The target is the signal recognition particle 19 kDa protein from the TACK group.

Target sequence: MRYKNCLIIWLNYFNRELTRKEGRRIAVNKAIRNPTLNELRDILLSMGYKIIDVKKARYPSSWWVESGYVVIDKDSIASNESKRSILYKTAKEWRRRRGG

Starting minibinder sequence: GYEVDGELFEVEFDGLSFAFELAEDEAYDFFDEMIKKAEKAGDKERLKEIKNIKKEFEKARAQYLKEEAQ

Backbone model:
């Protein structure tokens, strides 16, 4: 099955223990220690995104770390939002829930 | 076996589930690493498996990139 018109959000994008080369996409001082896929899903849901799927999988650049991704319907993303803005908003809410 | 789900190439390898982004070329570093490890270990079956996965990934990527150009 193809995920047409979808945005893929990987768990490892937020992982403070990884380098950018290993798949982190959030600045290290804003990243999350030991993030879980369930947390990622819950936060994205709370932001109003429509989740098509959630899958456990290994990211090639950091294959030794358990990871996964959330598939979001692009129609649930506001036209003024970018993938980058979504990631930083997600990380900000994640830090808030974790207590800073 | 492998599956293609939109921009992802999904495969089981060495008991683990992997997903490779078809638009990205970072998968090639992974394949090169695994090929080197299999060669160093003299593991002919593992080497054959990795090379086949790489071949299937390349076919799926070519198709994906062709469709994205439309």

All structures and effects on binding described here are predicted by computation, and none has been measured.

## Step 1: Positions 20 and 67

On the starting binder, Phe20Tyr + Glu67Arg is strongly disfavored by the calculation. Phe20, in the binder's third strand, rests against target Pro60, while Glu67 in the second helix has no lasting target contact. The variant cannot be placed reliably on the target. An added hydroxyl may suit the nonpolar proline surface poorly, but neither swap is tested alone. The starting design remains the current lead.

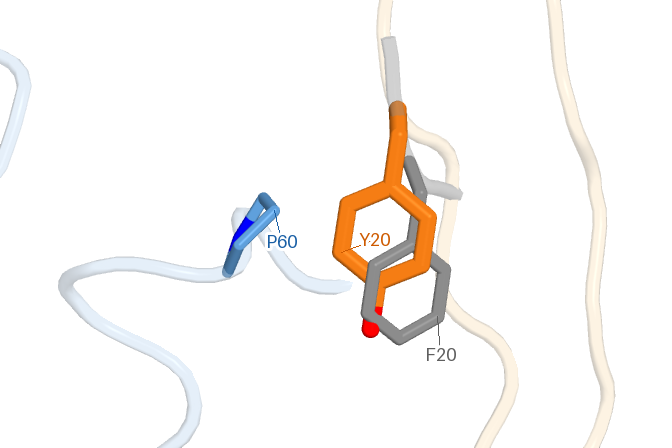
Phe20Tyr beside target Pro60, with the old side chain in gray, the new one in orange and the target in blue. Throughout, dashed lines are the polar contacts of just the one model drawn; some don't hold up in repeat predictions, and the text doesn't count them.

## Step 2: Positions 8, 30 and 33

The calculation strongly disfavors Leu8Trp + Phe30Leu + Glu33Asp, and all three are dropped. Binder Leu8, in the second strand, meets target Ile8 and Tyr69. From the first helix, Phe30 covers target Pro60 and Trp63, and Glu33 grazes that tryptophan. No convincing complex remains, perhaps through crowding at position 8 or lost aromatic surface at position 30.

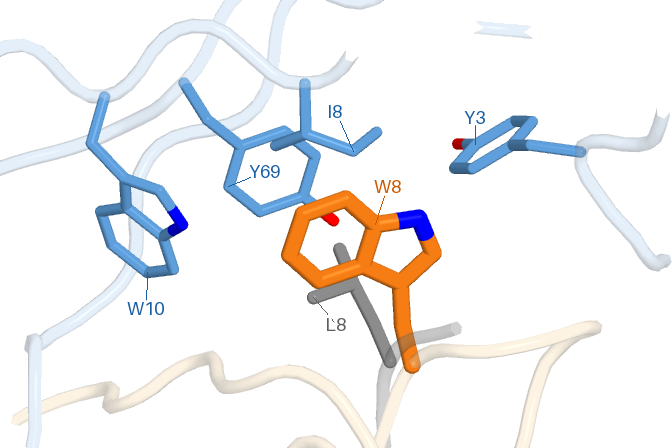
Leu8Trp, with the variant overlaid on the earlier pose, near target Tyr3, Ile8, Trp10 and Tyr69.

## Step 3: Position 17

Ser17Pro is favored by the calculation and gives a new current lead. This third-strand residue keeps its backbone hydrogen bond with target Arg58, which proline can accept through its carbonyl, and now also lies against target Ala57. The ring plausibly adds nonpolar contact while stiffening the backbone. Elsewhere, binder Glu3 gains a salt bridge to target Arg2, and binder Glu21 gains packing and a hydrogen bond with target Tyr59.

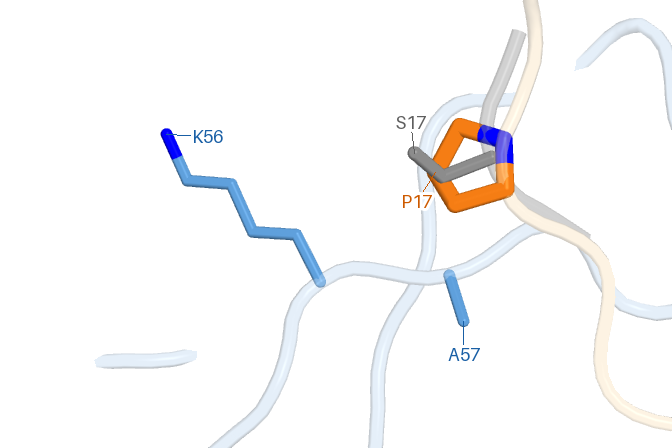
Ser17Pro beside target Lys56 and Ala57.

## Step 4: Positions 16 and 38

Leu16Lys + Ala38Leu is favored, and both swaps carry forward. In the third strand, Lys16 leans on target Arg58 as leucine did, although this brings like charges together. Position 38, in the first helix, has no persistent target contact with either residue. Target Tyr59 loses its contacts with binder Glu21 and hydrogen bonds to binder Glu26 instead. These changes do not clearly explain the gain or show which swap provides it.

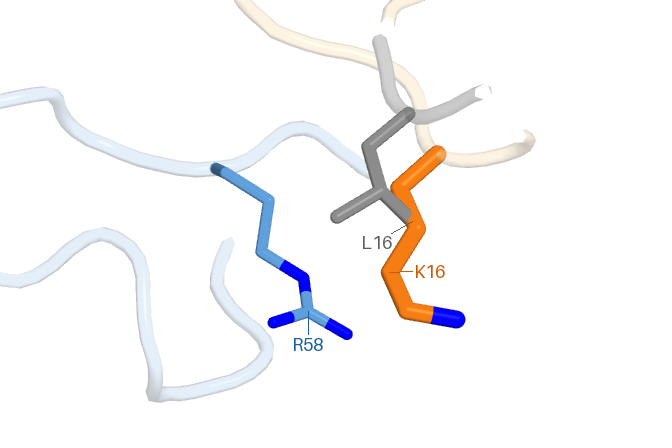
Leu16Lys next to target Arg58.

## Step 5: Position 64

Tyr64Pro is disfavored, so the current lead stands. Neither residue engages the target steadily, though binder Glu7 loses its contact with target Ile8 and the charge of binder Lys16 is no longer near target Arg58. Proline cannot donate a backbone hydrogen bond, so it may act indirectly by disturbing the second helix, where it sits.

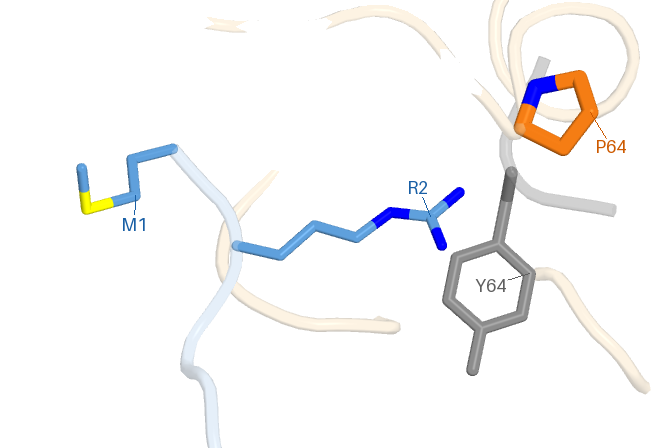
Tyr64Pro, shown with target Met1 and Arg2.

## Step 6: Position 19

With Ala19Ser, the design is heavily disfavored and set aside. Ala19, in the third strand, nestles against target Trp10 and shares a backbone hydrogen bond with target Arg58. The serine variant has no dependable binding mode, which suggests that this spot against an aromatic ring tolerates a hydroxyl poorly.

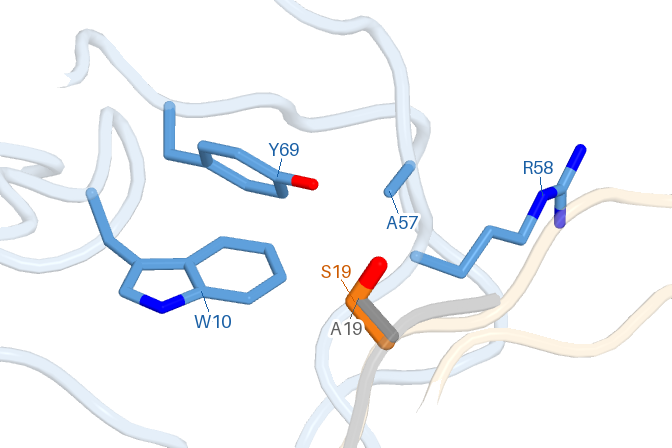
Ala19Ser among target Trp10, Ala57, Arg58 and Tyr69.

## Step 7: Position 18

The calculation disfavors Phe18Gln by a wide margin, and phenylalanine stays. Its ring extends from the third strand onto target Arg58 and Trp63, both good partners for an aromatic face. With glutamine the binder's placement becomes uncertain, probably because a flexible amide cannot replace that broad surface.

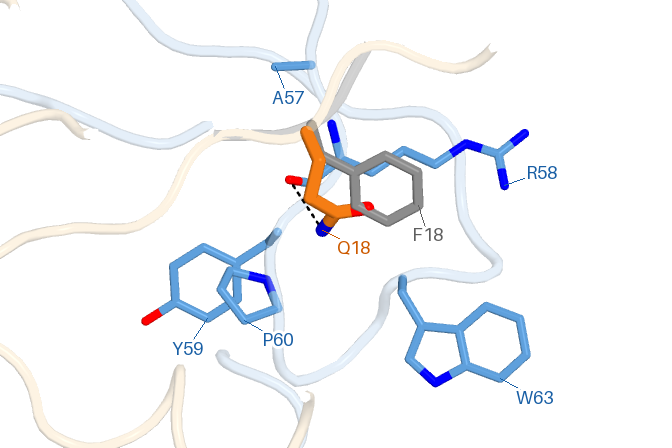
Phe18Gln near target Arg58, Trp63 and neighboring residues.

## Step 8: Position 18 again

Phe18Asn is also strongly disfavored and is discarded. Phenylalanine's contacts with target Arg58 and Trp63 again give way to an unreliable model of the complex. Two amides of different length fare alike, pointing to a need for aromatic or hydrophobic bulk here.

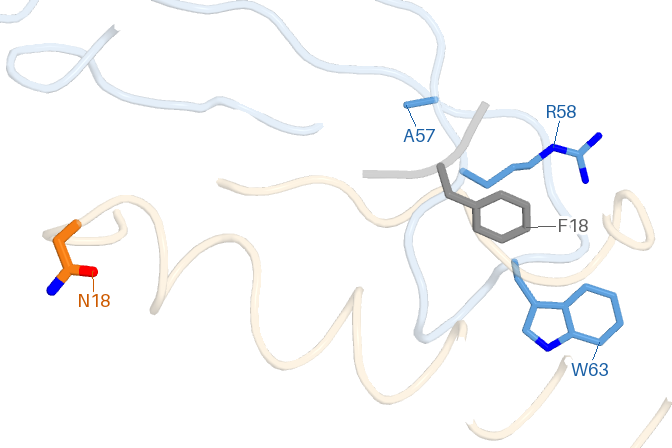
Phe18Asn, with the variant superposed on the earlier pose, beside target Ala57, Arg58 and Trp63.

## Step 9: Position 37

Lys37Met is neither favored nor disfavored, and the current lead keeps lysine. In the first helix, Lys37 only brushes target Trp63, whereas methionine settles against it. Binder Phe30 and Met34 already contact that ring, so further coverage may have little to add.

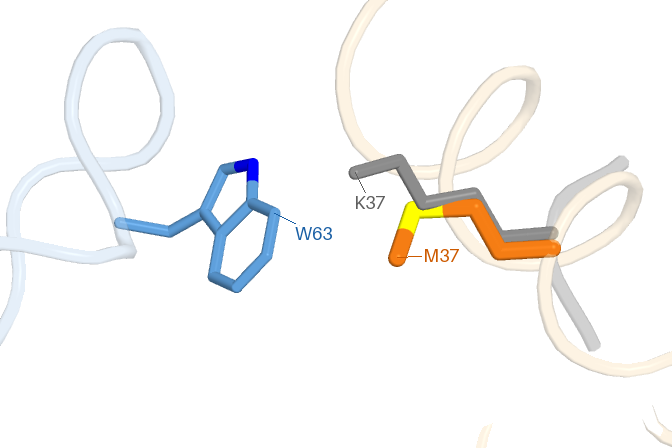
Lys37Met next to target Trp63.

## Step 10: Position 10

Glu10Val makes little difference to the calculation and is not adopted. Glu10, in the second strand, forms a salt bridge with target Lys55 and a hydrogen bond with target Tyr69. Valine gives up both and just reaches the tyrosine. Meanwhile, target Trp10 gains packing from binder Leu8 and loses a hydrogen bond from binder Glu21. The glutamate's polar contacts may be worth little, or the new packing may offset their loss.

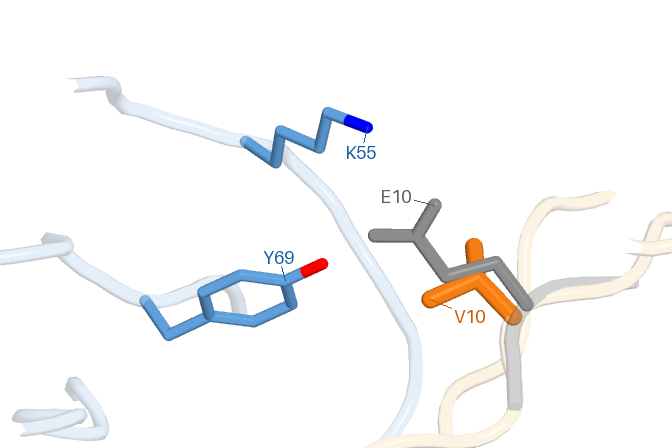
Glu10Val beside target Lys55 and Tyr69.

## Step 11: Position 4

Val4Trp is disfavored by the calculation and left behind. Val4, in the first strand, skims target Arg2. Tryptophan instead lies against target Leu7 and Lys74, with a backbone hydrogen bond to the latter, and the binder shifts. New contacts form with target Met1 and Arg2, but binder Asp5 leaves target Tyr3 and binder Glu7 leaves target Ile8. Accommodating the large ring seems to cost more than it returns.

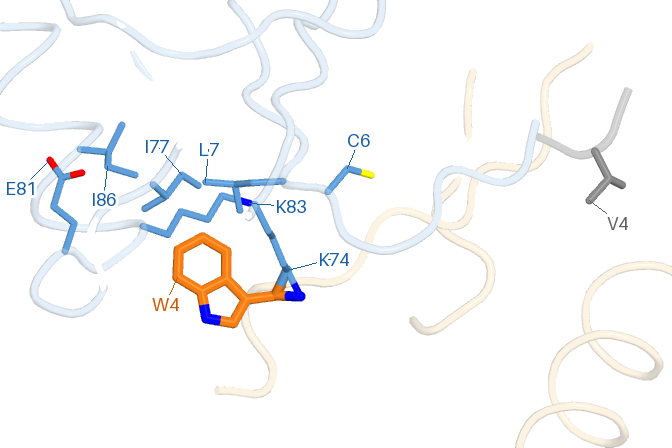
Val4Trp, with the old binder overlaid on the new pose, among target residues including Leu7 and Lys74.

## Step 12: Positions 7 and 16

Glu7Ala + Lys16Gln comes out about even with the current lead, which is retained. Binder loop residue 7 trades contact with target Ile8 for target Arg2. Gln16 still lies along target Arg58 and replaces the like-charge pairing with a hydrogen bond. Further hydrogen bonds appear with target Met1, Tyr3 and Ser61, while binder Asp5 loses its packing on Tyr3. The chemistry looks tidier, yet the pair brings no predicted gain in binding.

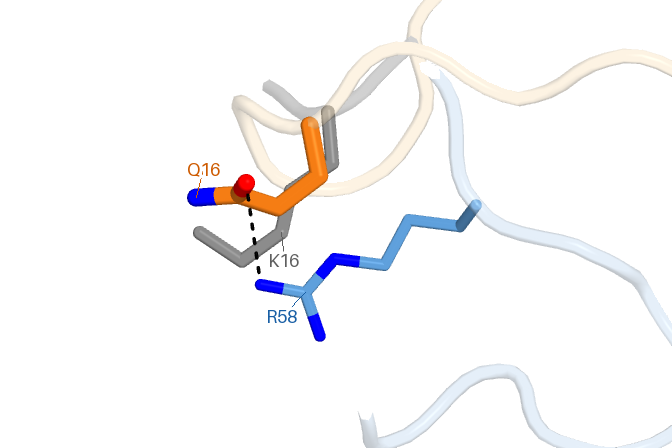
Lys16Gln next to target Arg58.

## Step 13: Position 10 again

The calculation favors Glu10Arg, which joins the current lead. The glutamate's bonds to target Lys55 and Tyr69 disappear, and arginine sits near the positive charges of target Arg2 and Lys55. Binder Pro17 gains contact with target Lys56, while binder Glu21 loses its hydrogen bond to target Trp10. The contacts do not account for the improvement, but arginine and valine both indicate that the salt bridge is dispensable.

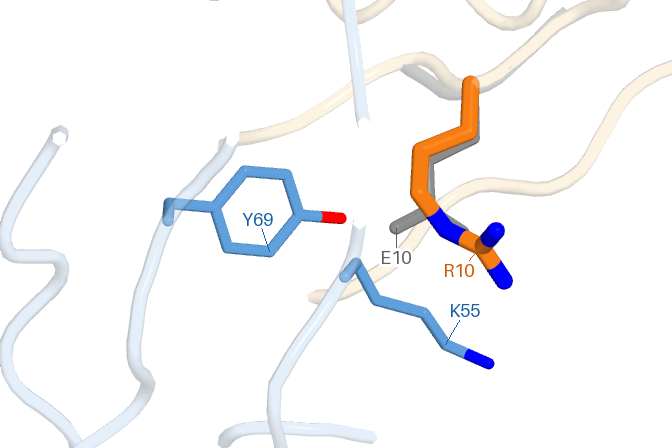
Glu10Arg beside target Lys55 and Tyr69.

## Step 14: Positions 5, 26 and 52

Together, Asp5Asn + Glu26Asp + Asn52Lys are favored, and all three are kept. In the first strand, Asn5 stays against target Tyr3 but gives up the packing and salt bridge with target Arg2. In the first helix, Glu26 only grazes the target loop from Tyr59 to Ser61, whereas the shorter Asp26 rests on Pro60 and hydrogen bonds to Ser61. Position 52, in the second helix, makes no sustained contact either way.

Binder Arg10 now lies along target Lys55 and hydrogen bonds to target Tyr69 and the backbone of Lys56, while binder Phe18 loses contact with target Trp63. A better fit at positions 10 and 26 may explain the gain, but no single swap can be credited.

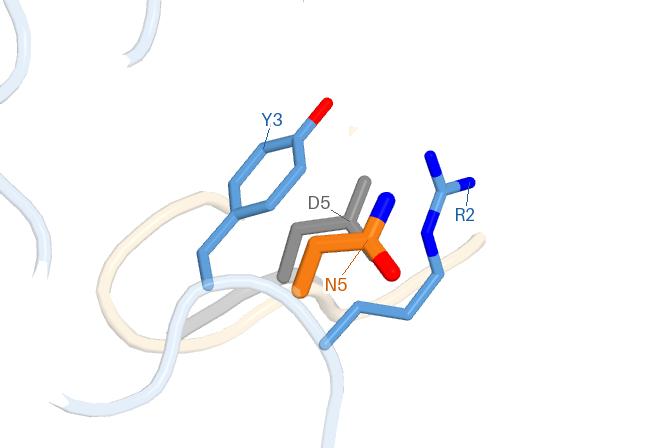
Asp5Asn near target Arg2 and Tyr3.

## Step 15: Position 33

The calculation is essentially indifferent to Glu33Gln, so glutamate remains. Either side chain makes only glancing contact from the first helix to target Trp63, and charge here appears to matter little.

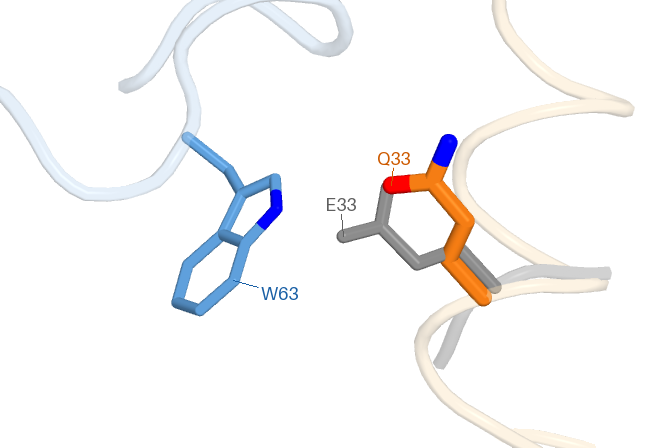
Glu33Gln beside target Trp63.

## Step 16: Positions 8 and 19

Leu8Met + Ala19Glu is strongly disfavored, and neither swap is kept. In the current lead, Leu8 touches target Tyr3, Ile8 and Tyr69, while Ala19 sits against target Trp10 and pairs with the backbone of Arg58. The variant yields no trustworthy arrangement. Given the result with Ala19Ser, a larger, charged residue at position 19 is the likelier cause, though methionine may contribute.

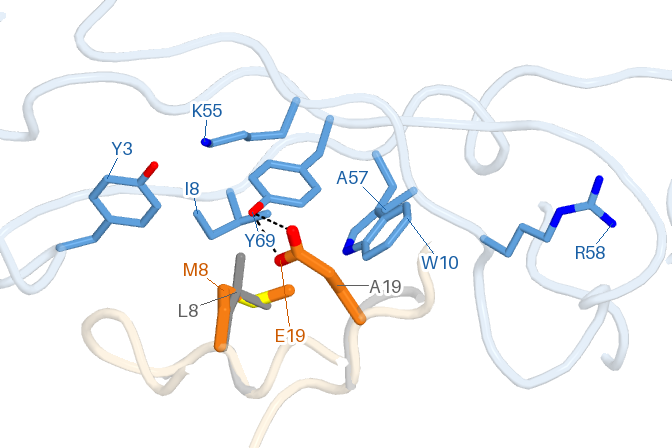
Leu8Met + Ala19Glu among target residues including Tyr3, Ile8, Trp10, Arg58 and Tyr69.

## The resulting design

The best design is the one from step 14, carrying Asp5Asn + Glu10Arg + Leu16Lys + Ser17Pro + Glu26Asp + Ala38Leu + Asn52Lys. The calculation strongly favors it over the start and predicts its interface with confidence.

Final sequence: GYEVNGELFRVEFDGKPFAFELAEDDAYDFFDEMIKKLEKAGDKERLKEIKKIKKEFEKARAQYLKEEAQ

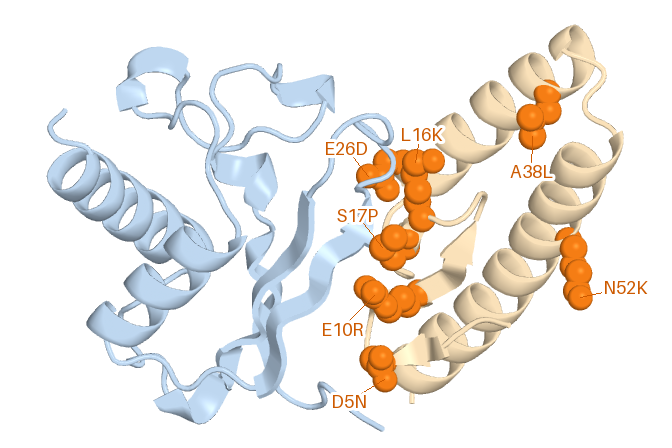
The final complex, with the target in pale blue, the binder in pale orange and the side chains that differ from the start as orange spheres.

## What this target wants

The predictions favor a binder whose third strand pairs with the backbone of target Arg58 through positions 17 and 19. They prefer proline at 17 against target Ala57, phenylalanine at 18 against Arg58, and a small, nonpolar alanine at 19 against Trp10. Hydrophobic side chains surround this core: binder Phe20, Phe30 and Met34 cover the target's Pro60 and Trp63 patch, and binder Leu8 meets target Tyr3, Ile8 and Tyr69.

Nearby, arginine is favored at binder position 10, and aspartate at 26 belongs to a favored combination. Simple charge matching is a poor guide, since binder Arg10 and Lys16 both end up beside positive target residues.

The predictions argue against polar side chains at 18 and 19, tryptophan at 4 and proline at 64 in the second helix. Swaps at 8, 20 and 30 also call for caution, although they are tested, and disfavored, only in combinations.